Interviewer: The target is a bacterial helix-turn-helix type 11 domain-containing protein: MQIQREENRKLHGTKEMTKEMTKEMNSAIKMLMKENPMISASEIAKILSVSAESVRYRIKIMKRAGEIQRKGSTKKGRWEIMT

The starting binder is a nanobody, numbered sequentially along its chain: QVQLQESGGGLVQPGGSLRLSCAASGSLSKFSVFGWYRQAPGKQREQVATILSDGFTLYADSVKGRFTISRDNAKNTVYLQMNSLKPEDTAVYYCNAYRLGRGRPSEESWGQGTQVTVSS

Co-folded model of the target and the binder:
């Protein structure tokens, strides 16, 4: 049953993340933002071998939750890790 | 610029183990991300394992639970411990180091590769 659910998610073209995978991805994104506060979602996605869409979605959620914020303009802004 | 040299590849039977090493010619502290990639004949190069400066690791689904990436900053070396090897793991394995840029392009370094062959 567990194996079948994973295969079905792949067949739908969007992999649903577990709670643990989400924590790991959030932590990795924050770590990369600490190393380069001007890092783009595209570069994060390349480094983590995930889609840029997934990274942007995680960033959106973390911003909404107050865990990160973008300081400055859209193109020249930088990330701050709030906790 | 850092230069990377892989070692530890070879021929091994299914179920066997190998440890790959990636020695750096300079300090690893300048680099934020290290990875192992592999390319089998006729296939695209794929990510195998990645380790970030804080110790966070990420693995391809096909190797989770069997492979472990680690680094030893004192020895300027990154390792890939490969257990329970399968014929599907046969490939040239490449080490990669990635230095994040600050307002300029990131820098990337690749090793020349080491062959791993898993065969009866």
């Amino acid at each position: 049953m567990q194996i079948q659910r994973e295969e079905n998610r792949k067949l739908h073209g969007t992999k649903e993340m577990t709670k643990e995978m989400t924590k790991e991805m959030n932590s990795a994104i924050k770590m990369l933002m600490k190393e380069n506060p001007m890092i783009s979602a595209s570069e994060i996605a390349k480094i983590l071998s995930v889609s840029a869409e997934s990274v942007r979605y995680r960033i959106k959620i973390m911003k909404r939750a107050g865990e990160i914020q973008r300081k400055g303009s859209t193109k020249k802004g930088r990330w701050e890790i709030m906790t | 610029q850092v230069q990377l040299q892989e070692s530890g590849g070879g021929l091994v039977q299914p179920g066997g183990s190998l440890r790959l090493s990636c020695a750096a010619s300079g300090s690893l502290s300048k680099f934020s991300v290290f990875g192992w990639y592999r390319q089998a004949p006729g296939k695209q190069r794929e990510q195998v394992a990645t380790i970030l400066s804080d110790g966070f690791t990420l693995y391809a689904d096909s190797v989770k639970g069997r492979f472990t990436i680690s680094r030893d900053n004192a020895k300027n070396t990154v390792y890939l411990q490969m257990n329970s090897l399968k014929p599907e793991d046969t490939a040239v394995y490449y080490c990669n180091a990635y230095r994040l840029g600050r307002g300029r392009p990131s820098e990337e370094s690749w090793g020349q590769g080491t062959q791993v062959t898993v065969s009866s």

Designer: Every structure and outcome here comes from computation, not from measurement.

Interviewer: Would Thr57Ile/Leu100Val strengthen the binder's grip on the target?

Designer: Yes, it is predicted to, and this mutant becomes the working design. In CDR3, the shorter Val100 still rests against target Glu35 but leaves Asn36, while binder Arg102 gains contact with target Pro37. Position 57 in CDR2 makes no lasting contact either way. The loop may settle better, though neither mutation can be credited alone.

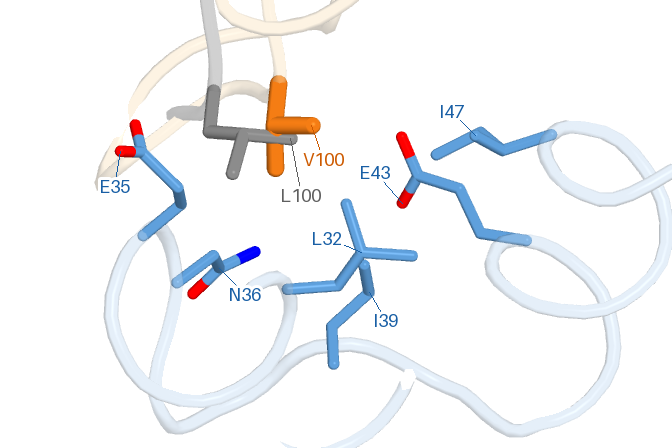
Leu100Val near target Glu35 and Asn36, with the old side chain gray, the new one orange and target residues blue. Only one of the repeated predictions is pictured each time, with dashes for its possible hydrogen bonds; the text follows the consensus of the predictions, so the two can differ.

Interviewer: With Leu52Tyr/Asp54Glu in CDR2, is binding tightened or loosened?

Designer: Loosened, by the look of the prediction. Leu52 lies against a hydrophobic helical patch of the target: Ala28, Met31 and Leu32. Tyrosine keeps only Met31 of these, reaching instead to target Leu48 and hydrogen-bonding to the Ile47 backbone. Glu54 touches Met31 as aspartate does. The ring probably fits the patch less well.

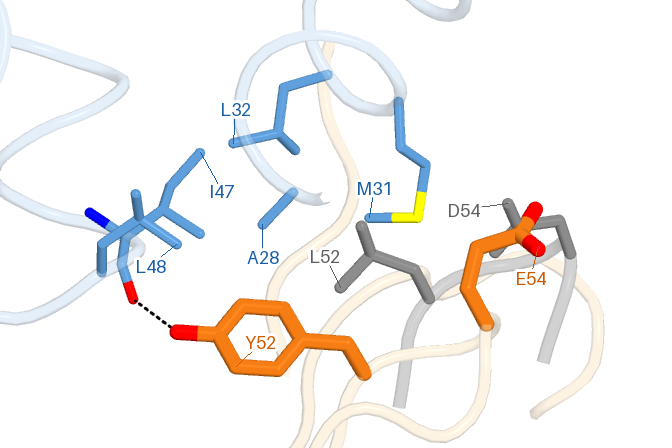
Leu52Tyr/Asp54Glu with target Ala28, Met31, Leu32, Ile47 and Leu48.

Interviewer: Is Asp54Leu/Phe56Trp likely to gain or lose affinity?

Designer: It is predicted to lose affinity. Leu54 keeps target Met31, and Trp56 adds Leu48 to phenylalanine's contacts with target Glu24 and Ala28, but binder Arg102 leaves Pro37. Extra hydrophobic bulk in CDR2 apparently brings no net benefit.

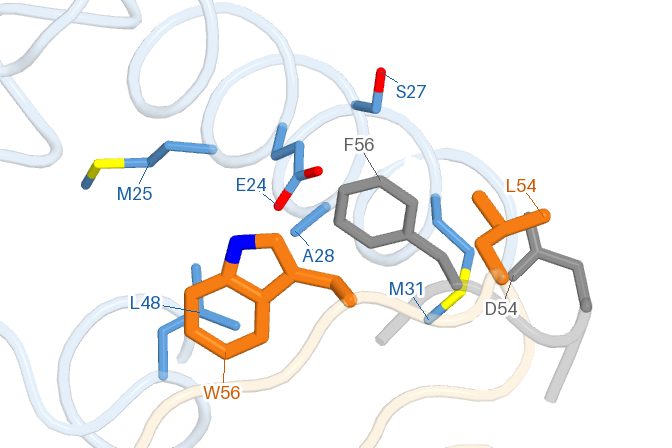
Asp54Leu/Phe56Trp with target Glu24, Ala28, Met31 and Leu48.

Interviewer: Would Ser32Asn/Asp54Phe/Leu58Glu strengthen the grip?

Designer: No, the predicted grip is far weaker, with no reliable placement of the binder. In the working design, CDR1's Ser32 hydrogen-bonds to target Glu35, Asp54 contacts Met31, and CDR2's Leu58 grazes Leu48. Crowding or a badly placed charge could be responsible, but there are no trustworthy new contacts to consult.

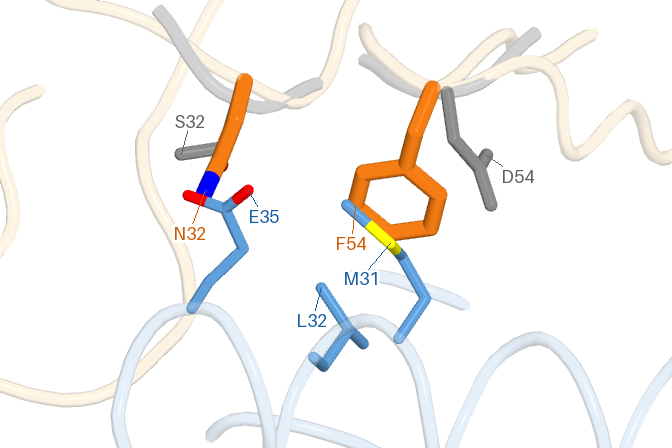
Ser32Asn and Asp54Phe laid onto the earlier pose, with target Met31, Leu32 and Glu35.

Interviewer: Does Ser32Asp/Leu52Met/Leu58His tighten or loosen binding?

Designer: It loosens predicted binding greatly, again leaving the pose uncertain. Aspartate would put a negative charge where serine bonds to target Glu35, so repulsion is plausible. Replacing the leucines beside the target's hydrophobic surface could also contribute.

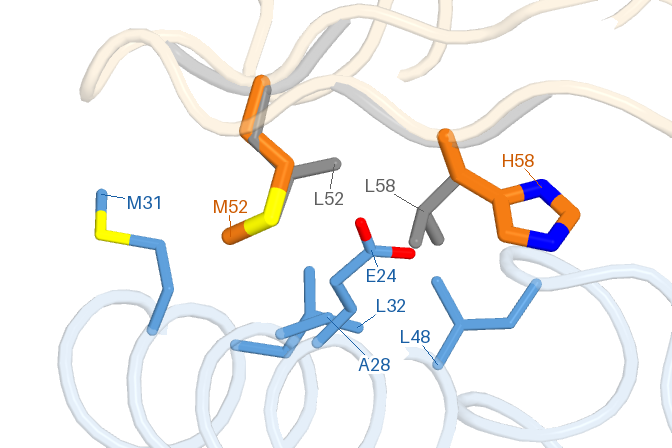
Leu52Met and Leu58His laid onto the earlier pose, with target Ala28, Met31, Leu32 and Leu48.

Interviewer: How is affinity likely to change with Leu52Ile/Tyr98Phe?

Designer: It is expected to fall. Ile52 keeps leucine's partners. In CDR3, Phe98 lacks the hydroxyl that bonds to target Glu43 and lies against Lys46 and Ile47. Binder Phe56 shifts from target Glu24 and Ala28 to Met31, and Arg102 loses Pro37, though Ser106 gains a backbone hydrogen bond with Glu43. The cost may lie in this wider rearrangement.

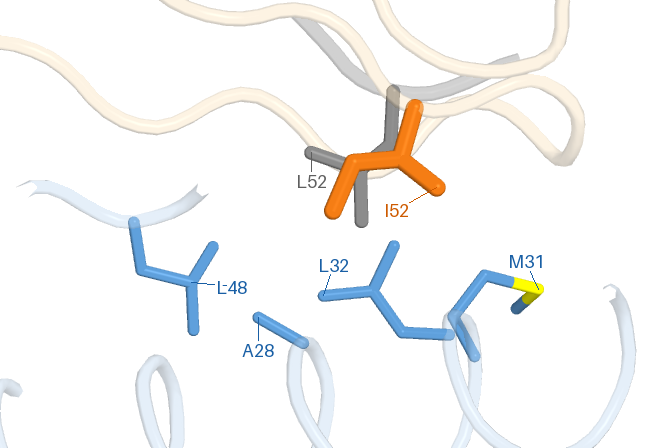
Leu52Ile with target Ala28, Met31, Leu32 and Leu48.

Interviewer: Would Ser53Asn/Phe56Trp/Ser106Glu give a stronger grip?

Designer: No, a much weaker one is predicted, and no dependable pose emerges. Ser53 only brushes target Met31, and Trp56 has already appeared in a weaker mutant. CDR3's Ser106 hydrogen-bonds to target Glu43, so glutamate there would bring like charges together, a plausible but unisolated cause.

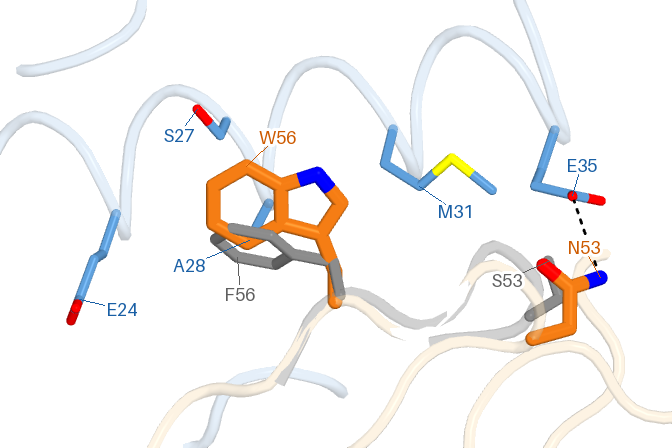
Ser53Asn and Phe56Trp with target Glu24, Ala28, Met31 and Glu35.

Interviewer: With Gly101Arg/Arg102Pro/Ser106Ala in CDR3, is binding tighter or looser?

Designer: Tighter in the prediction, so this becomes the working design. Pro102 removes a positive charge near target Arg78 and may stiffen the loop. Arg101 and Pro102 only skim the target, but backbone hydrogen bonding to its Asn36 passes from Gly101 to binder Gly103 and Arg104. Ala106 bonds to target Glu43 through its backbone, and framework Tyr37 gains a bond to target Ser49. Together these seem to outweigh losing Tyr98's bond to Glu43 and Leu52's contact with Leu32.

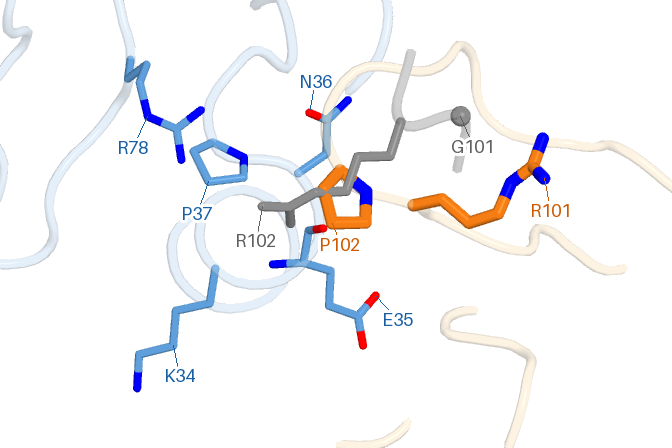
Gly101Arg and Arg102Pro with target Glu35, Asn36, Pro37 and Arg78.

Interviewer: Should Leu52Glu/Ser53Asn/Val100Phe gain or lose affinity?

Designer: It is predicted to lose a great deal, with no convincing pose. Glu52 would put a charge where leucine now meets target Ala28, Met31 and Leu48, and Phe100 could crowd Glu35 and Asn36. Asn53's share, at the edge of target Met31, is unclear.

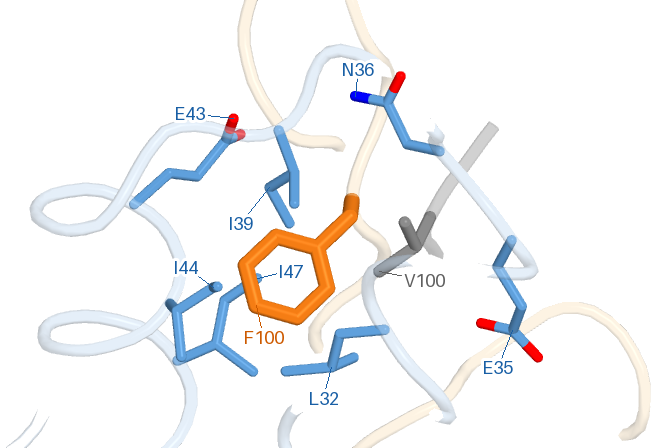
Val100Phe laid onto the earlier pose, with target Leu32, Glu35, Asn36 and Ile39.

Interviewer: Would Leu52Ile/Arg101Pro strengthen the hold?

Designer: No, the modelled hold weakens sharply. Ile52 retains only target Ala28, and binder Asp54 loses Met31. Pro101 skims target Glu35 and Asn36 as arginine does, but Gly103's backbone bond to Asn36 disappears. Consecutive prolines may constrain CDR3 awkwardly, while isoleucine's branching may suit the helix less well.

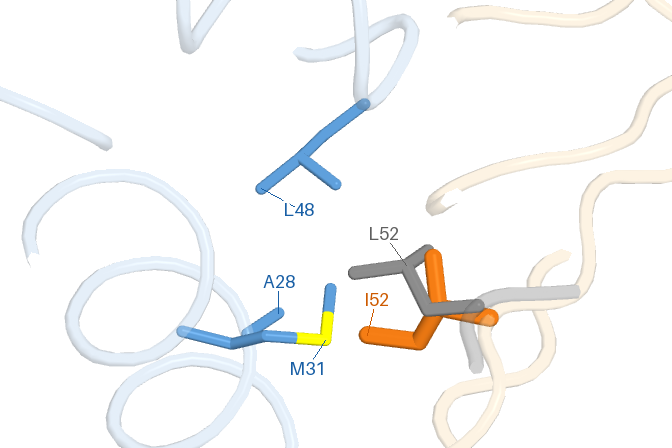
Leu52Ile with target Ala28, Met31 and Leu48.

Interviewer: Is binding tightened or loosened by Ser32Ala/Phe56Thr/Arg104Leu?

Designer: Tightened, as modelled, and this is the new working design. Ala32 trades a hydrogen bond for packing against target Glu35. Thr56 keeps target Glu24 and Ala28, gives up Met25, and hydrogen-bonds to Ser27 in place of binder Asp54. Leu58 now meets target Glu24 and Met25, perhaps using room the ring vacates. Leu104 preserves the backbone bond to target Asn36, which evidently needs no arginine.

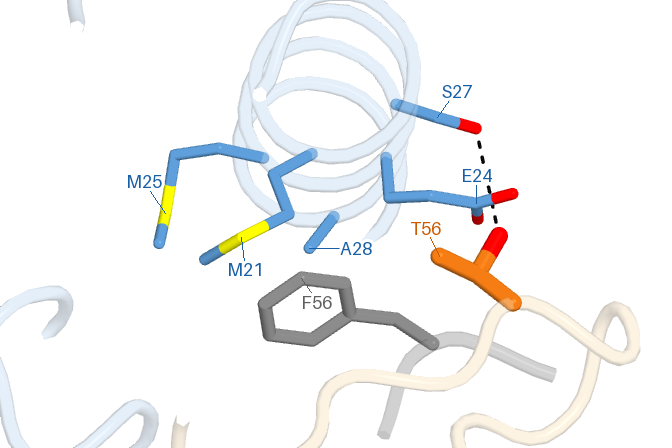
Phe56Thr with target Glu24, Met25, Ser27 and Ala28.

Interviewer: Is Leu58Phe/Pro102Ser/Gly103Lys likely to gain or lose affinity?

Designer: A large loss is predicted. Phe58 adds target Ala28 to leucine's contacts, while binder Thr56 loses it. Ser102 makes a backbone-to-backbone bond with target Glu35, and Lys103 keeps the one to Asn36. These contacts don't explain such a drop; proline and glycine may matter for the loop's shape.

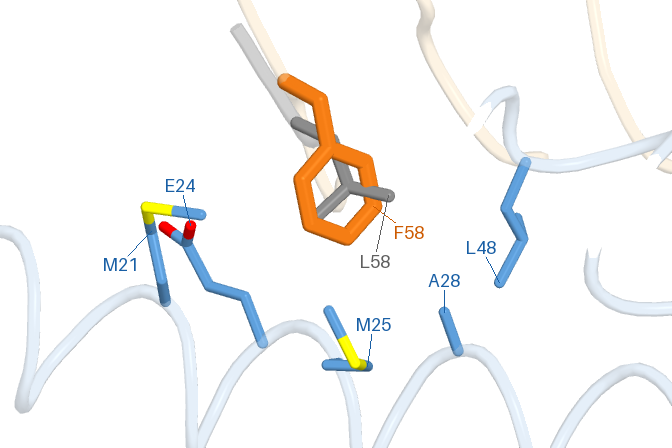
Leu58Phe with target Glu24, Met25 and Ala28.

Interviewer: Would Leu52Tyr/Thr56Asn/Pro102Leu improve the grip?

Designer: No, the computed grip is much weaker and the placement unreliable. This mutant alters Leu52's fit against target Ala28, Met31 and Leu32, replaces the threonine bonded to Ser27, and removes the proline beside the target's loop. Any of these could matter.

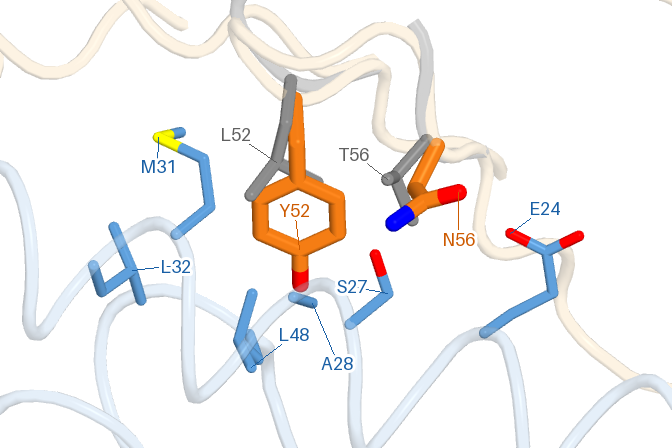
Leu52Tyr and Thr56Asn laid onto the earlier pose, with target Ser27, Ala28, Met31 and Leu32.

Interviewer: With Leu52Val/Ala106Arg, does binding tighten or loosen?

Designer: It loosens in the prediction. Arg106 forms a salt bridge with target Glu43 and reaches Lys46 and Ile47, but Lys46 shares its charge, and alanine's backbone bond is gone. The shorter Val52 loses target Leu32. Binder Leu58 also leaves Met25, and Leu104 loses its bond to Asn36. The salt bridge apparently cannot repay all that.

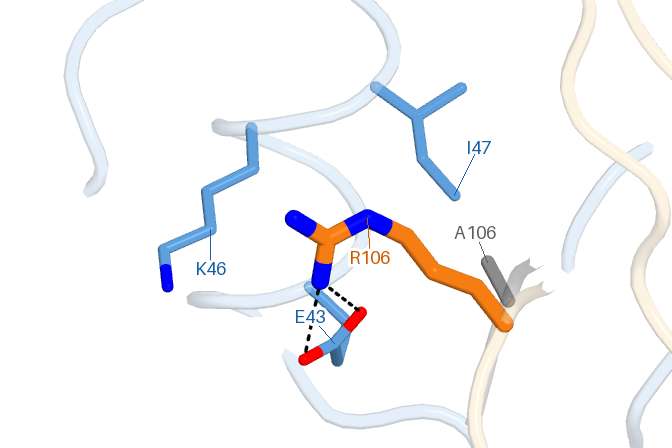
Ala106Arg with target Glu43, Lys46 and Ile47.

Interviewer: What is likely to happen to affinity with Lys30Gly/Phe31Leu/Glu107Ile?

Designer: Predicted affinity roughly holds, so the working design stays. These CDR1 and CDR3 positions have no persistent target contact before or after. Binder Gln47 gains a hydrogen bond to the target's Leu48 backbone, and Arg101's backbone bonds to Asn36, without a clear benefit.

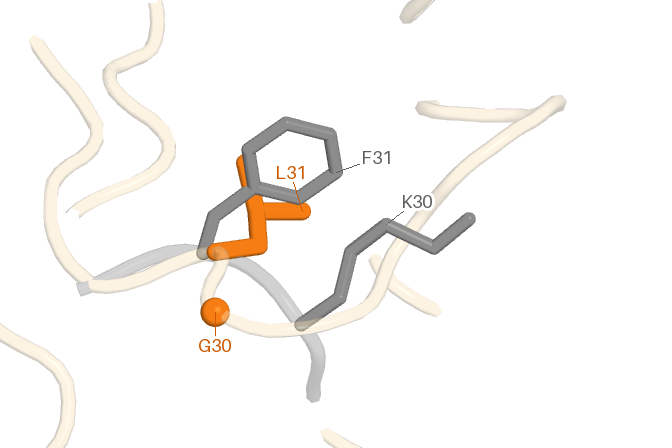
Lys30Gly and Phe31Leu, with no target residue close enough to draw.

Interviewer: Would Arg101Ser/Glu108Tyr strengthen the grip?

Designer: No, it is predicted to weaken greatly. In CDR3, Tyr108 lies against target Ile47 but gives up glutamate's salt bridge with Lys46. Ser101 loses arginine's light touch on target Glu35 and Asn36, and binder Leu58 leaves Met25. The missing charge pair is the likeliest cause.

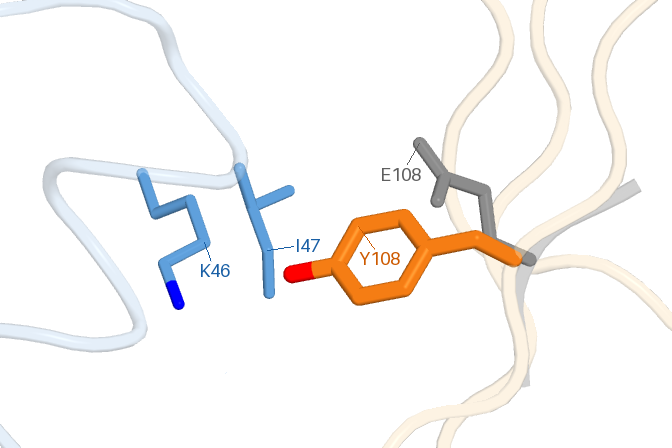
Glu108Tyr with target Lys46 and Ile47.

Interviewer: Does Thr56Asp/Pro105Arg/Glu108Leu tighten or loosen binding?

Designer: It loosens modelled binding greatly, and the binder adopts a different pose. Asp56 abandons target Glu24, Ser27 and Ala28 for a salt bridge with Lys34. Arg105 loses proline's slight contact with target Glu43. Leu108 touches Lys46 and Ile47 but cannot pair charges, again suggesting that the glutamate matters.

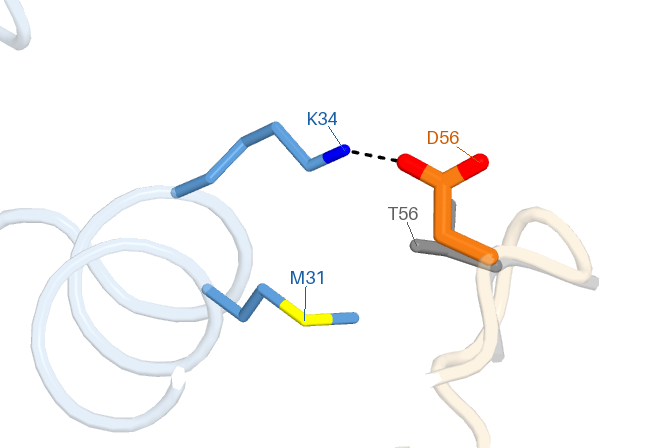
Thr56Asp with target Met31 and Lys34, the old binder laid onto the new pose.

Interviewer: Is Tyr98His/Arg101Ile likely to gain or lose affinity?

Designer: Probably neither: the prediction is about level, and the working design stands. His98 lies against target Ile47 as tyrosine does, and Ile101 makes a backbone bond to target Asn36. Neither original side chain seems indispensable here.

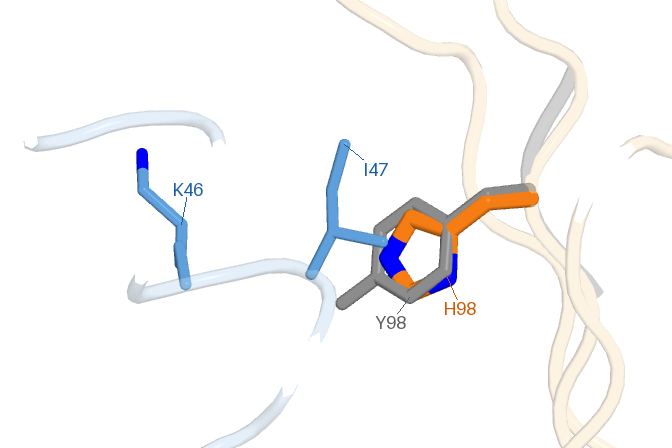
Tyr98His with target Lys46 and Ile47.

Interviewer: Which design comes out best overall?

Designer: The one carrying Ser32Ala/Phe56Thr/Thr57Ile/Leu100Val/Gly101Arg/Arg102Pro/Arg104Leu/Ser106Ala. It is predicted to bind far better than the start, with a confidently modelled interface: QVQLQESGGGLVQPGGSLRLSCAASGSLSKFAVFGWYRQAPGKQREQVATILSDGTILYADSVKGRFTISRDNAKNTVYLQMNSLKPEDTAVYYCNAYRVRPGLPAEESWGQGTQVTVSS

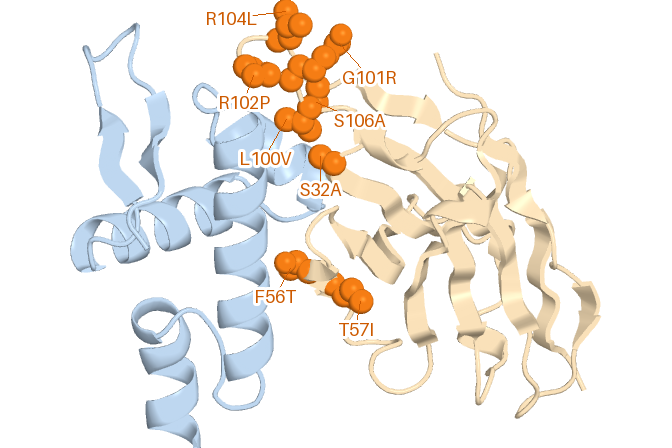
The final complex, target pale blue and binder pale orange, with side chains that differ from the start as orange spheres.

Interviewer: What does this target want from a binder?

Designer: The predictions favor a close fit with modest side chains, although mutations come in groups, so individual preferences are inferred. In CDR2, they favor Leu52 on target Ala28, Met31 and Leu32; every mutant replacing it fares worse. Beside it belong Asp54 on Met31, a small hydroxyl-bearing Thr56 for Ser27, and Leu58 on Glu24 and Met25.

Target Glu35 appears to suit compact, uncharged neighbours, binder Ala32 and Val100. In CDR3, the predictions favor Pro102 and Gly103, with the backbone of 103 and 104 bonding to target Asn36, a small Ala106 at Glu43, and an acidic Glu108 opposite Lys46. Binder Val33 and a ring at 98, tyrosine or histidine, cover target Ile47, while framework Tyr37 and Gln47 meet Ser49.

They disfavor larger rings in CDR2, charge on the hydrophobic patch, acids facing target Glu35 or Glu43, proline at binder position 101, and trading the Lys46 salt bridge for hydrophobic contact.